Side-chain review of a minibinder against a bacterial peptidase A2 domain

The site on this bacterial peptidase A2 domain-containing protein posed a mixed chemical problem. Long, flexible, positively charged side chains lay among aromatic rings and exposed backbone, so a binder had to accommodate charge, packing and hydrogen bonding together.

Target sequence: MSIEFPLRQKRTPFGLVSDPKIPVTIRLLRGDRRYYFLLDTGADFSLAPRRLAHQVGLDWEQLRASQVIGVEQRGVNARVGRLPIRVGPLDFTVRCFFVDALRTPFILGRADFLDHLILHIDPSARRIILDDIP

Starting minibinder, 69 residues: MTKKEKLLIMGVLTFLGIDDLENYKTDMEVYGEEFGLTKEAKEIYEEFSNPKNSFEETLKKFLKKYAGL

This is the structural model for those sequences.
Amino acid sequence: MSIEFPLRQKRTPFGLVSDPKIPVTIRLLRGDRRYYFLLDTGADFSLAPRRLAHQVGLDWEQLRASQVIGVEQRGVNARVGRLPIRVGPLDFTVRCFFVDALRTPFILGRADFLDHLILHIDPSARRIILDDIP
Amino acid sequence: MTKKEKLLIMGVLTFLGIDDLENYKTDMEVYGEEFGLTKEAKEIYEEFSNPKNSFEETLKKFLKKYAGL
Repeated sequence: MSIEFPLRQKRTPFGLVSDPKIPVTIRLLRGDRRYYFLLDTGADFSLAPRRLAHQVGLDWEQLRASQVIGVEQRGVNARVGRLPIRVGPLDFTVRCFFVDALRTPFILGRADFLDHLILHIDPSARRIILDDIP
Repeated sequence: MTKKEKLLIMGVLTFLGIDDLENYKTDMEVYGEEFGLTKEAKEIYEEFSNPKNSFEETLKKFLKKYAGL
């Protein structure tokens, strides 16, 4: 099975670059919402801000504590939970580090997601294809 | 703190930490529904997201409008 998304571009001071983000539907306590997550083959696990954990109804104090090493010498507080997501018509549950830092990107990593599919990023066709989904 | 003041604080903190304006819009829509202030949430995220607006002037505008500052 395959799902296609447009490959977005973003403007930088040095020109346009590809922006491989896809819309991901997440069931918040207040209803389903779409967030754009970066597809990141360099990330072992998915990442999201702490506030997303609250919006999906996870109890921060009950999540498994972890440290995520950032650009600073000290780790950033993170807690690991399971995040149900919908990508196109398909449902996944991914392990996600919810990070208690102001600047936290929304990232889909390899575990529970990219490791289970073939990712095509085609800048000339302006397409992202998630292929061979079981 | 009033709901409008709380919404403005959430709007500023979310803007400063967000890396995608569509995600900012989504977060503010959720906060607006939570607080019963959907029009105010829309105004805030549209103004901060507009590249023609400076952050400082936009913040001053909303501090005056919603917090009496």

All structures and binding effects came from computation, not experiment. The starting binder met the target mainly through its second helix and the preceding loop. Each mutant was compared with the parent sequence, meaning the best design up to that point.

1. For D19V+E22Y, the model expected binding to fall sharply. In the binder's loop, Val19 lost the aspartate's backbone hydrogen bond to target Lys21 and its packing against Pro105. Binder Tyr22 still lay against target Tyr36 and hydrogen-bonded to Arg8, but that arginine lost its salt bridge to binder Asp20, apparently a poor exchange.

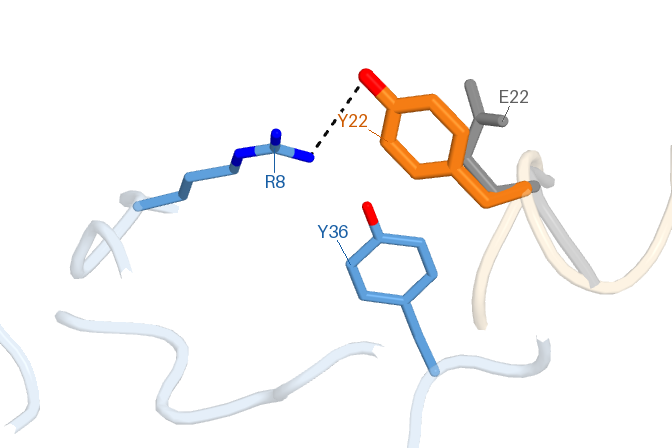
E22Y is shown with the old side chain gray, the new one orange, and target Arg8 and Tyr36 blue. The close-ups each come from a single predicted structure, whose polar contacts are dashed; some don't hold up in repeat predictions, and the text doesn't count them.

2. With L16E+V30K introduced, binding was predicted to weaken greatly, and no reliable pose emerged. Binder Leu16 had only grazed the target, while Val30 rested against target Leu28 and Arg33. A lysine beside that arginine may have been repelled.

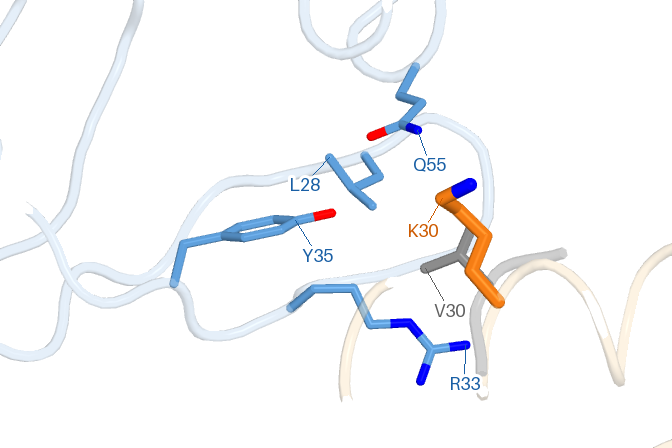
V30K is shown with target Leu28, Arg33, Tyr35 and Gln55.

3. The binder bearing E22W+N23H was modelled as sticking far less well than the parent sequence and could not be placed confidently. Both original residues had touched target Tyr36, and binder Asn23 had hydrogen-bonded to its backbone. Larger rings perhaps did not fit against this strand.

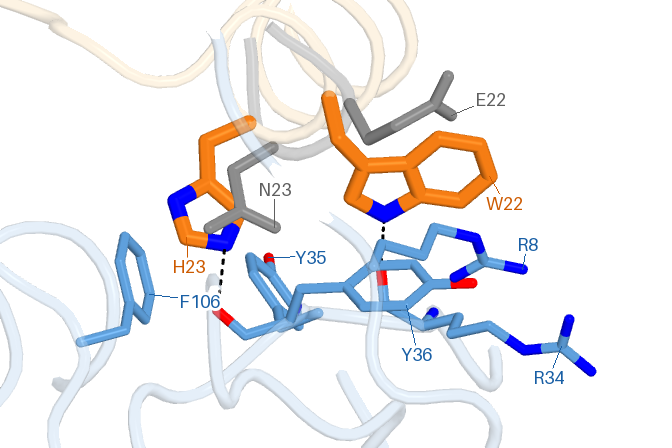
E22W+N23H is shown with target Arg8, Tyr35, Tyr36 and Phe106.

4. Mutant M10F+E47D was predicted to be affinity-enhancing and became the parent sequence. Neither position, in the binder's first and third helices respectively, touched the target steadily before or after, so the contacts did not explain the gain.

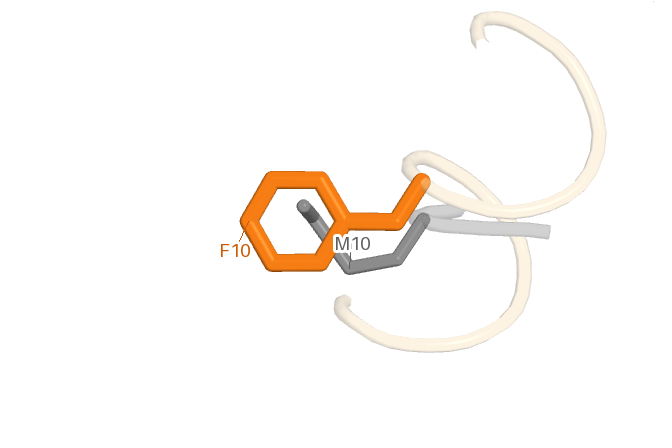
M10F is shown, with no target residue near enough to draw.

5. For G17M+E34W, computed binding dropped steeply, and the pose was uncertain. Binder Gly17 had skimmed the target's Leu102 to Thr104 loop, while binder Glu34 had leaned on target Arg30 and hydrogen-bonded to Gln55. Added bulk or the loss of that polar partner could have been responsible.

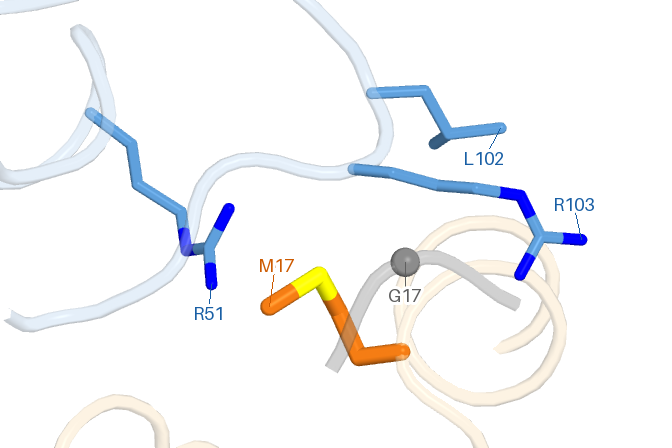
G17M is laid onto the parent's pose beside target Arg51, Leu102 and Arg103.

6. Introducing I18Y+D27I was expected to weaken binding severely. Binder Asp27 had hydrogen-bonded to target Tyr35 and formed a salt bridge with Arg51, whereas isoleucine merely touched target Phe106. New contacts, including a hydrogen bond from binder Tyr18 to the backbone of target Thr104, evidently did not compensate.

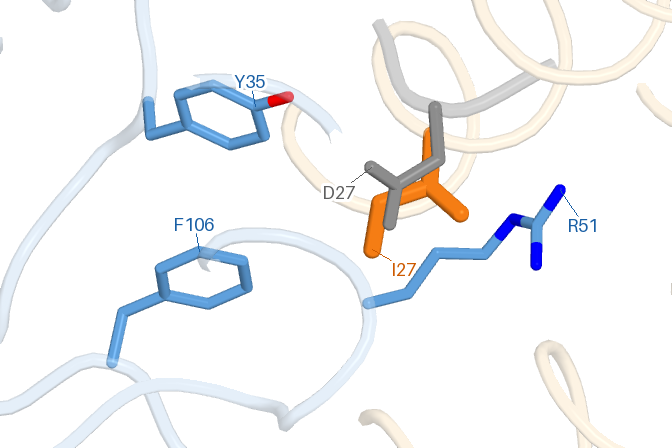
D27I is shown with target Tyr35, Arg51 and Phe106.

7. The binder carrying G17Y+D20Q was predicted to hold the target far more weakly than the parent sequence, with no dependable pose. Binder Asp20 had formed salt bridges with target Arg8 and Lys21, which neutral glutamine cannot do. Tyrosine in place of glycine may also have crowded the target's loop.

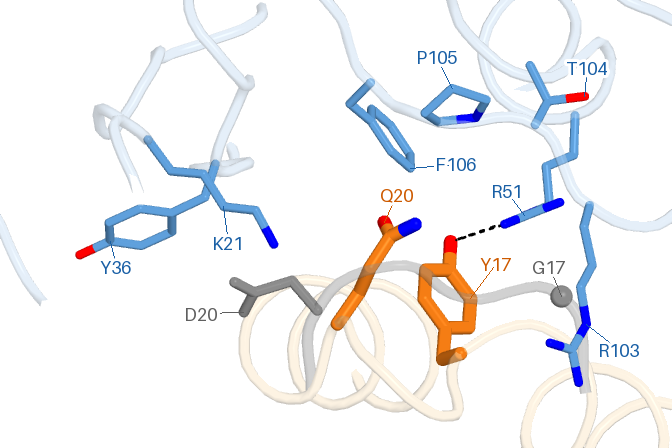
G17Y+D20Q is shown with target Lys21, Tyr36, Arg103 and Thr104.

8. Mutant L21K+T58I was computed to be affinity-lowering. Neither position, in the second and fourth helices, made steady target contact, suggesting an indirect effect. Binder Leu16 and Asp19 lost backbone hydrogen bonds to target Arg103 and Lys21, although binder Glu22 gained a salt bridge to target Arg8.

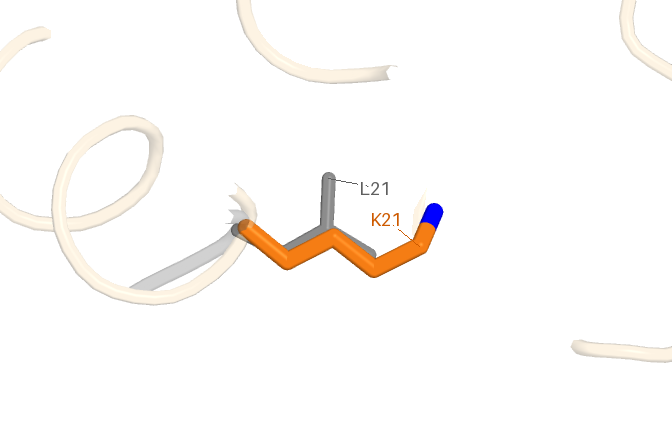
The binder's L21K is shown, with no target residue in drawing range.

9. For D27N+Y31H, the model expected a large fall in binding. Binder Asn27 kept the hydrogen bond and packing with target Tyr35 but lost the salt bridge and packing with Arg51. Binder position 31 made only glancing contact with either ring, so the missing charge seemed the likelier cause.

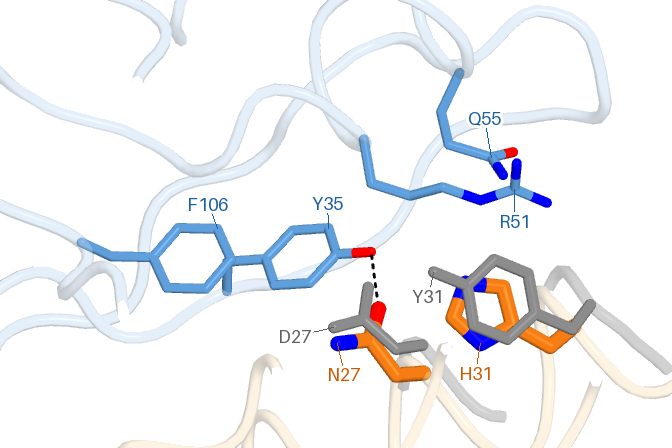
D27N+Y31H is shown with target Tyr35, Arg51 and Gln55.

10. With L7F+D27E introduced, predicted binding improved, and this mutant became the parent sequence. Binder Glu27 kept the bonds to target Tyr35 and Arg51, while binder Phe7, like the leucine before it, had no steady contact. Binder Phe10 now packed against target Arg51, and binder Tyr31 hydrogen-bonded to that arginine's backbone. The longer acid may have let the helices settle better, though neither substitution was tested alone.

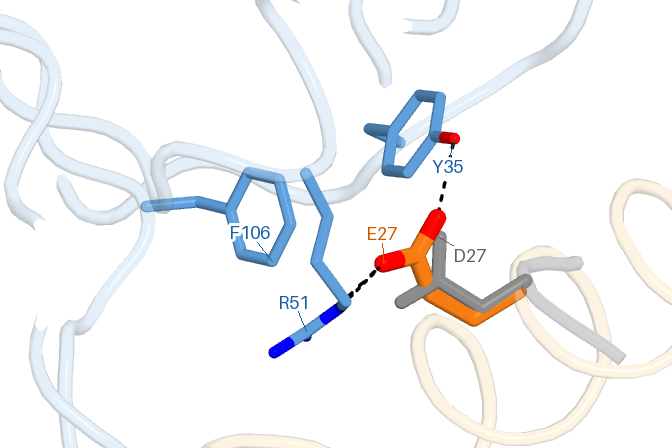
D27E is shown with target Tyr35, Arg51 and Phe106.

11. The binder bearing E33W+E34D was modelled as binding much worse than the parent sequence, and its placement was unresolved. Tryptophan removed the charge that had paired binder Glu33 with target Arg33. Aspartate kept the charge of binder Glu34 but may have been too short to hydrogen-bond to target His54 and Gln55.

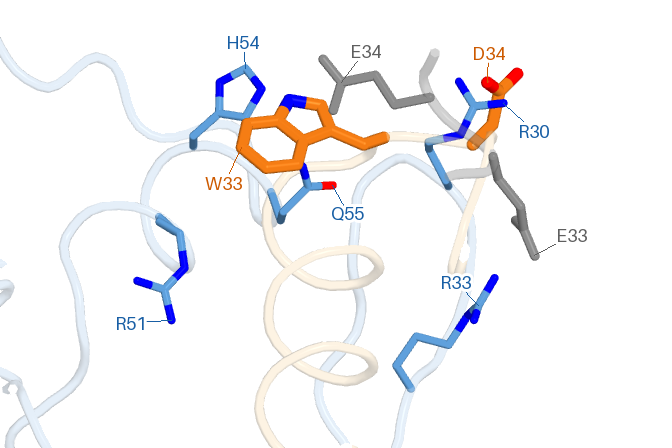
E33W+E34D is laid onto the parent's pose beside target Arg30, Arg33, His54 and Gln55.

12. Mutant L13E+I18T was predicted to be roughly affinity-preserving and was not carried forward. Binder position 13 only brushed target Leu102 either way, and binder position 18 gave up marginal contacts. Binder Glu27 traded target Tyr35 for Phe106 but kept its salt bridge, suggesting that the charge pairing mattered more.

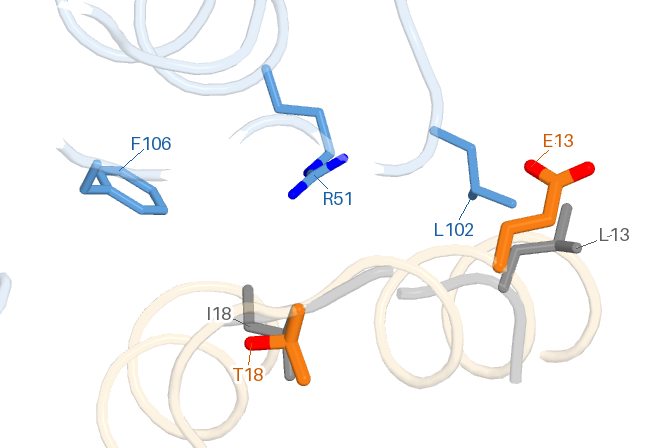
L13E+I18T is shown with target Arg51, Leu102 and Phe106.

13. For D19V+D20W, binding was expected to fall heavily, and no trustworthy pose was found. The binder's two aspartates had bonded to target Arg8, Lys21 and the Phe106 backbone. Two hydrophobic side chains probably left such polar partners unsatisfied.

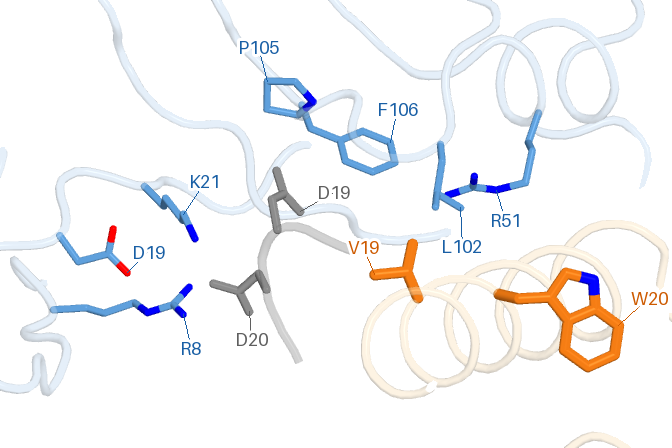
D19V+D20W is laid onto the parent's pose beside target Arg8, Lys21, Pro105 and Phe106.

14. Once D19W+E34M was introduced, modelled binding weakened greatly. Binder Trp19 still touched target Pro105 but lost the hydrogen bonds to Lys21 and Phe106, and binder Met34 lost those to target His54 and Gln55. Packing apparently could not replace polar anchors at the two ends of the interface.

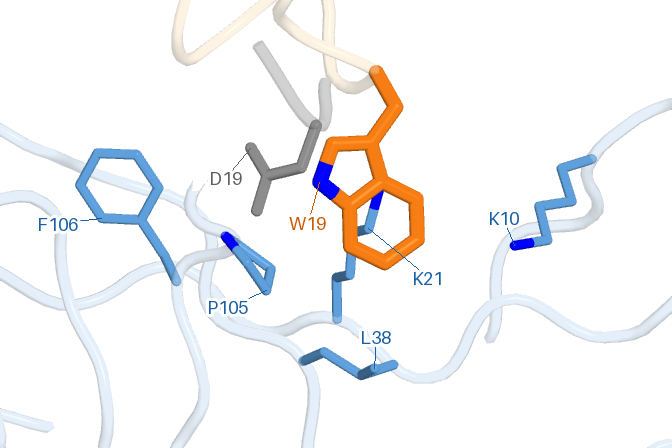
D19W is shown with target Lys21, Pro105 and Phe106.

15. The binder with T26I+E34S was predicted to stick far less well than the parent sequence. Binder Ile26 lay against target Arg33 and Tyr35 but lacked the hydroxyl that had bonded to the Arg34 backbone. Binder Ser34 seemed too short to reach target His54 and Gln55.

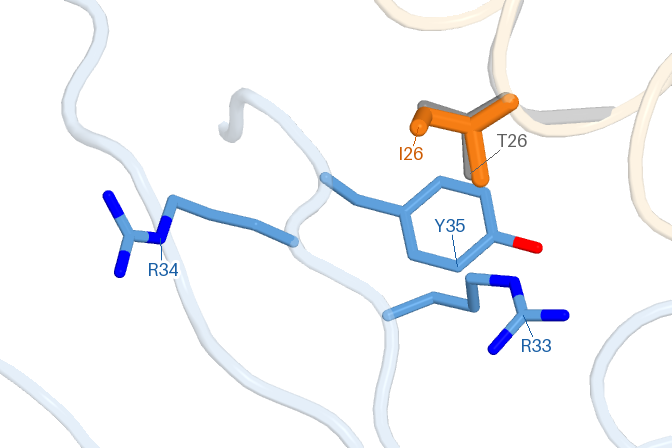
T26I is shown with target Arg33, Arg34 and Tyr35.

16. Mutant D19S+E27Q was computed to be strongly affinity-lowering. Binder Ser19 kept none of the aspartate's steady contacts. Binder Gln27 hydrogen-bonded to target Tyr35 and Gln55 but had no salt bridge to Arg51, again suggesting that an amide could not stand in for the acid.

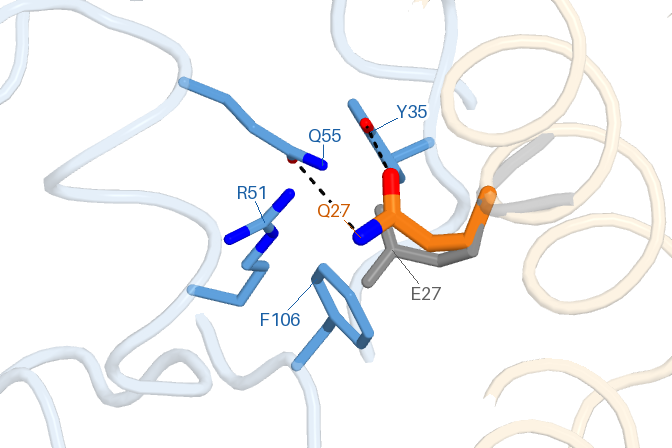
E27Q is shown with target Tyr35, Arg51 and Gln55.

17. For G17N+D20I, the model expected binding to fall. Binder Asn17 gained packing with target Leu102 and a hydrogen bond to Arg103, and binder Ile20 settled against target Lys21, Tyr36 and Phe37. These contacts may have partly offset the lost salt bridges to target Arg8 and Lys21.

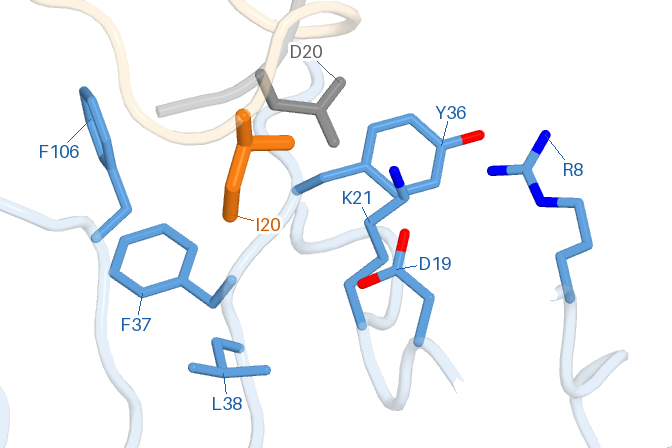
D20I is shown with target Arg8, Lys21, Tyr36 and Phe37.

18. With G17W+D19S introduced, binding was predicted to weaken sharply. Binder Trp17 pressed against target Leu102 and Arg103, but binder Ser19 lost both of the aspartate's hydrogen bonds and scarcely reached target Lys21. The extra packing apparently did not make up for a loosened loop.

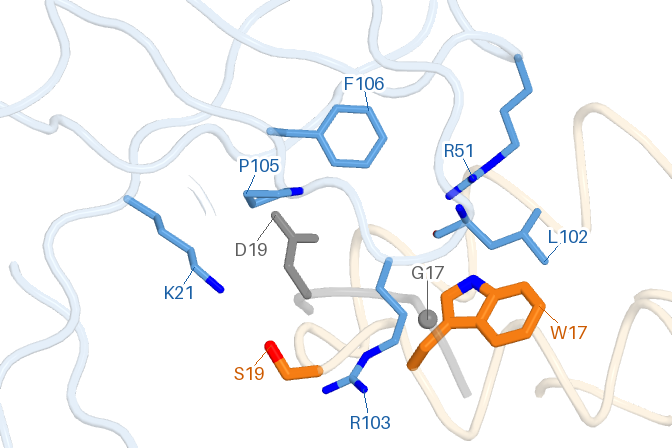
G17W+D19S is shown with target Lys21, Leu102, Arg103 and Pro105.

The best design combined M10F+E47D with L7F+D27E. It was predicted to bind far better than the start, with a confidently modelled interface.

Final sequence: MTKKEKFLIFGVLTFLGIDDLENYKTEMEVYGEEFGLTKEAKEIYEDFSNPKNSFEETLKKFLKKYAGL

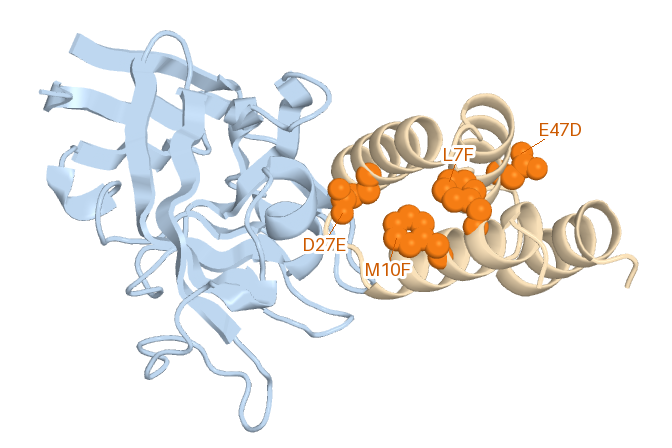
The final complex is shown with the target pale blue, the binder pale orange, and side chains that differ from the start as orange spheres.

The predictions favored acids placed against the target's basic groups: binder Asp20 at target Arg8 and Lys21, binder Glu27 at target Arg51, and binder Glu29 and Glu33 at target Arg33. They also favored keeping the binder's hydrogen-bonding residues, with Asp19, Asn23 and Thr26 facing target backbone and a full-length Glu34 reaching target His54 and Gln55. Binder Phe10, Val30 and Tyr31 supplied nonpolar and aromatic packing.

The predictions argued against neutralizing binder positions 19, 20 or 27, shortening Glu34 or making it hydrophobic, putting lysine at position 30, or enlarging Gly17. Since substitutions always came in pairs, each of these preferences remained an inference. Taken together, they favored preserving well-placed charges and hydrogen bonds over exchanging them for hydrophobic bulk.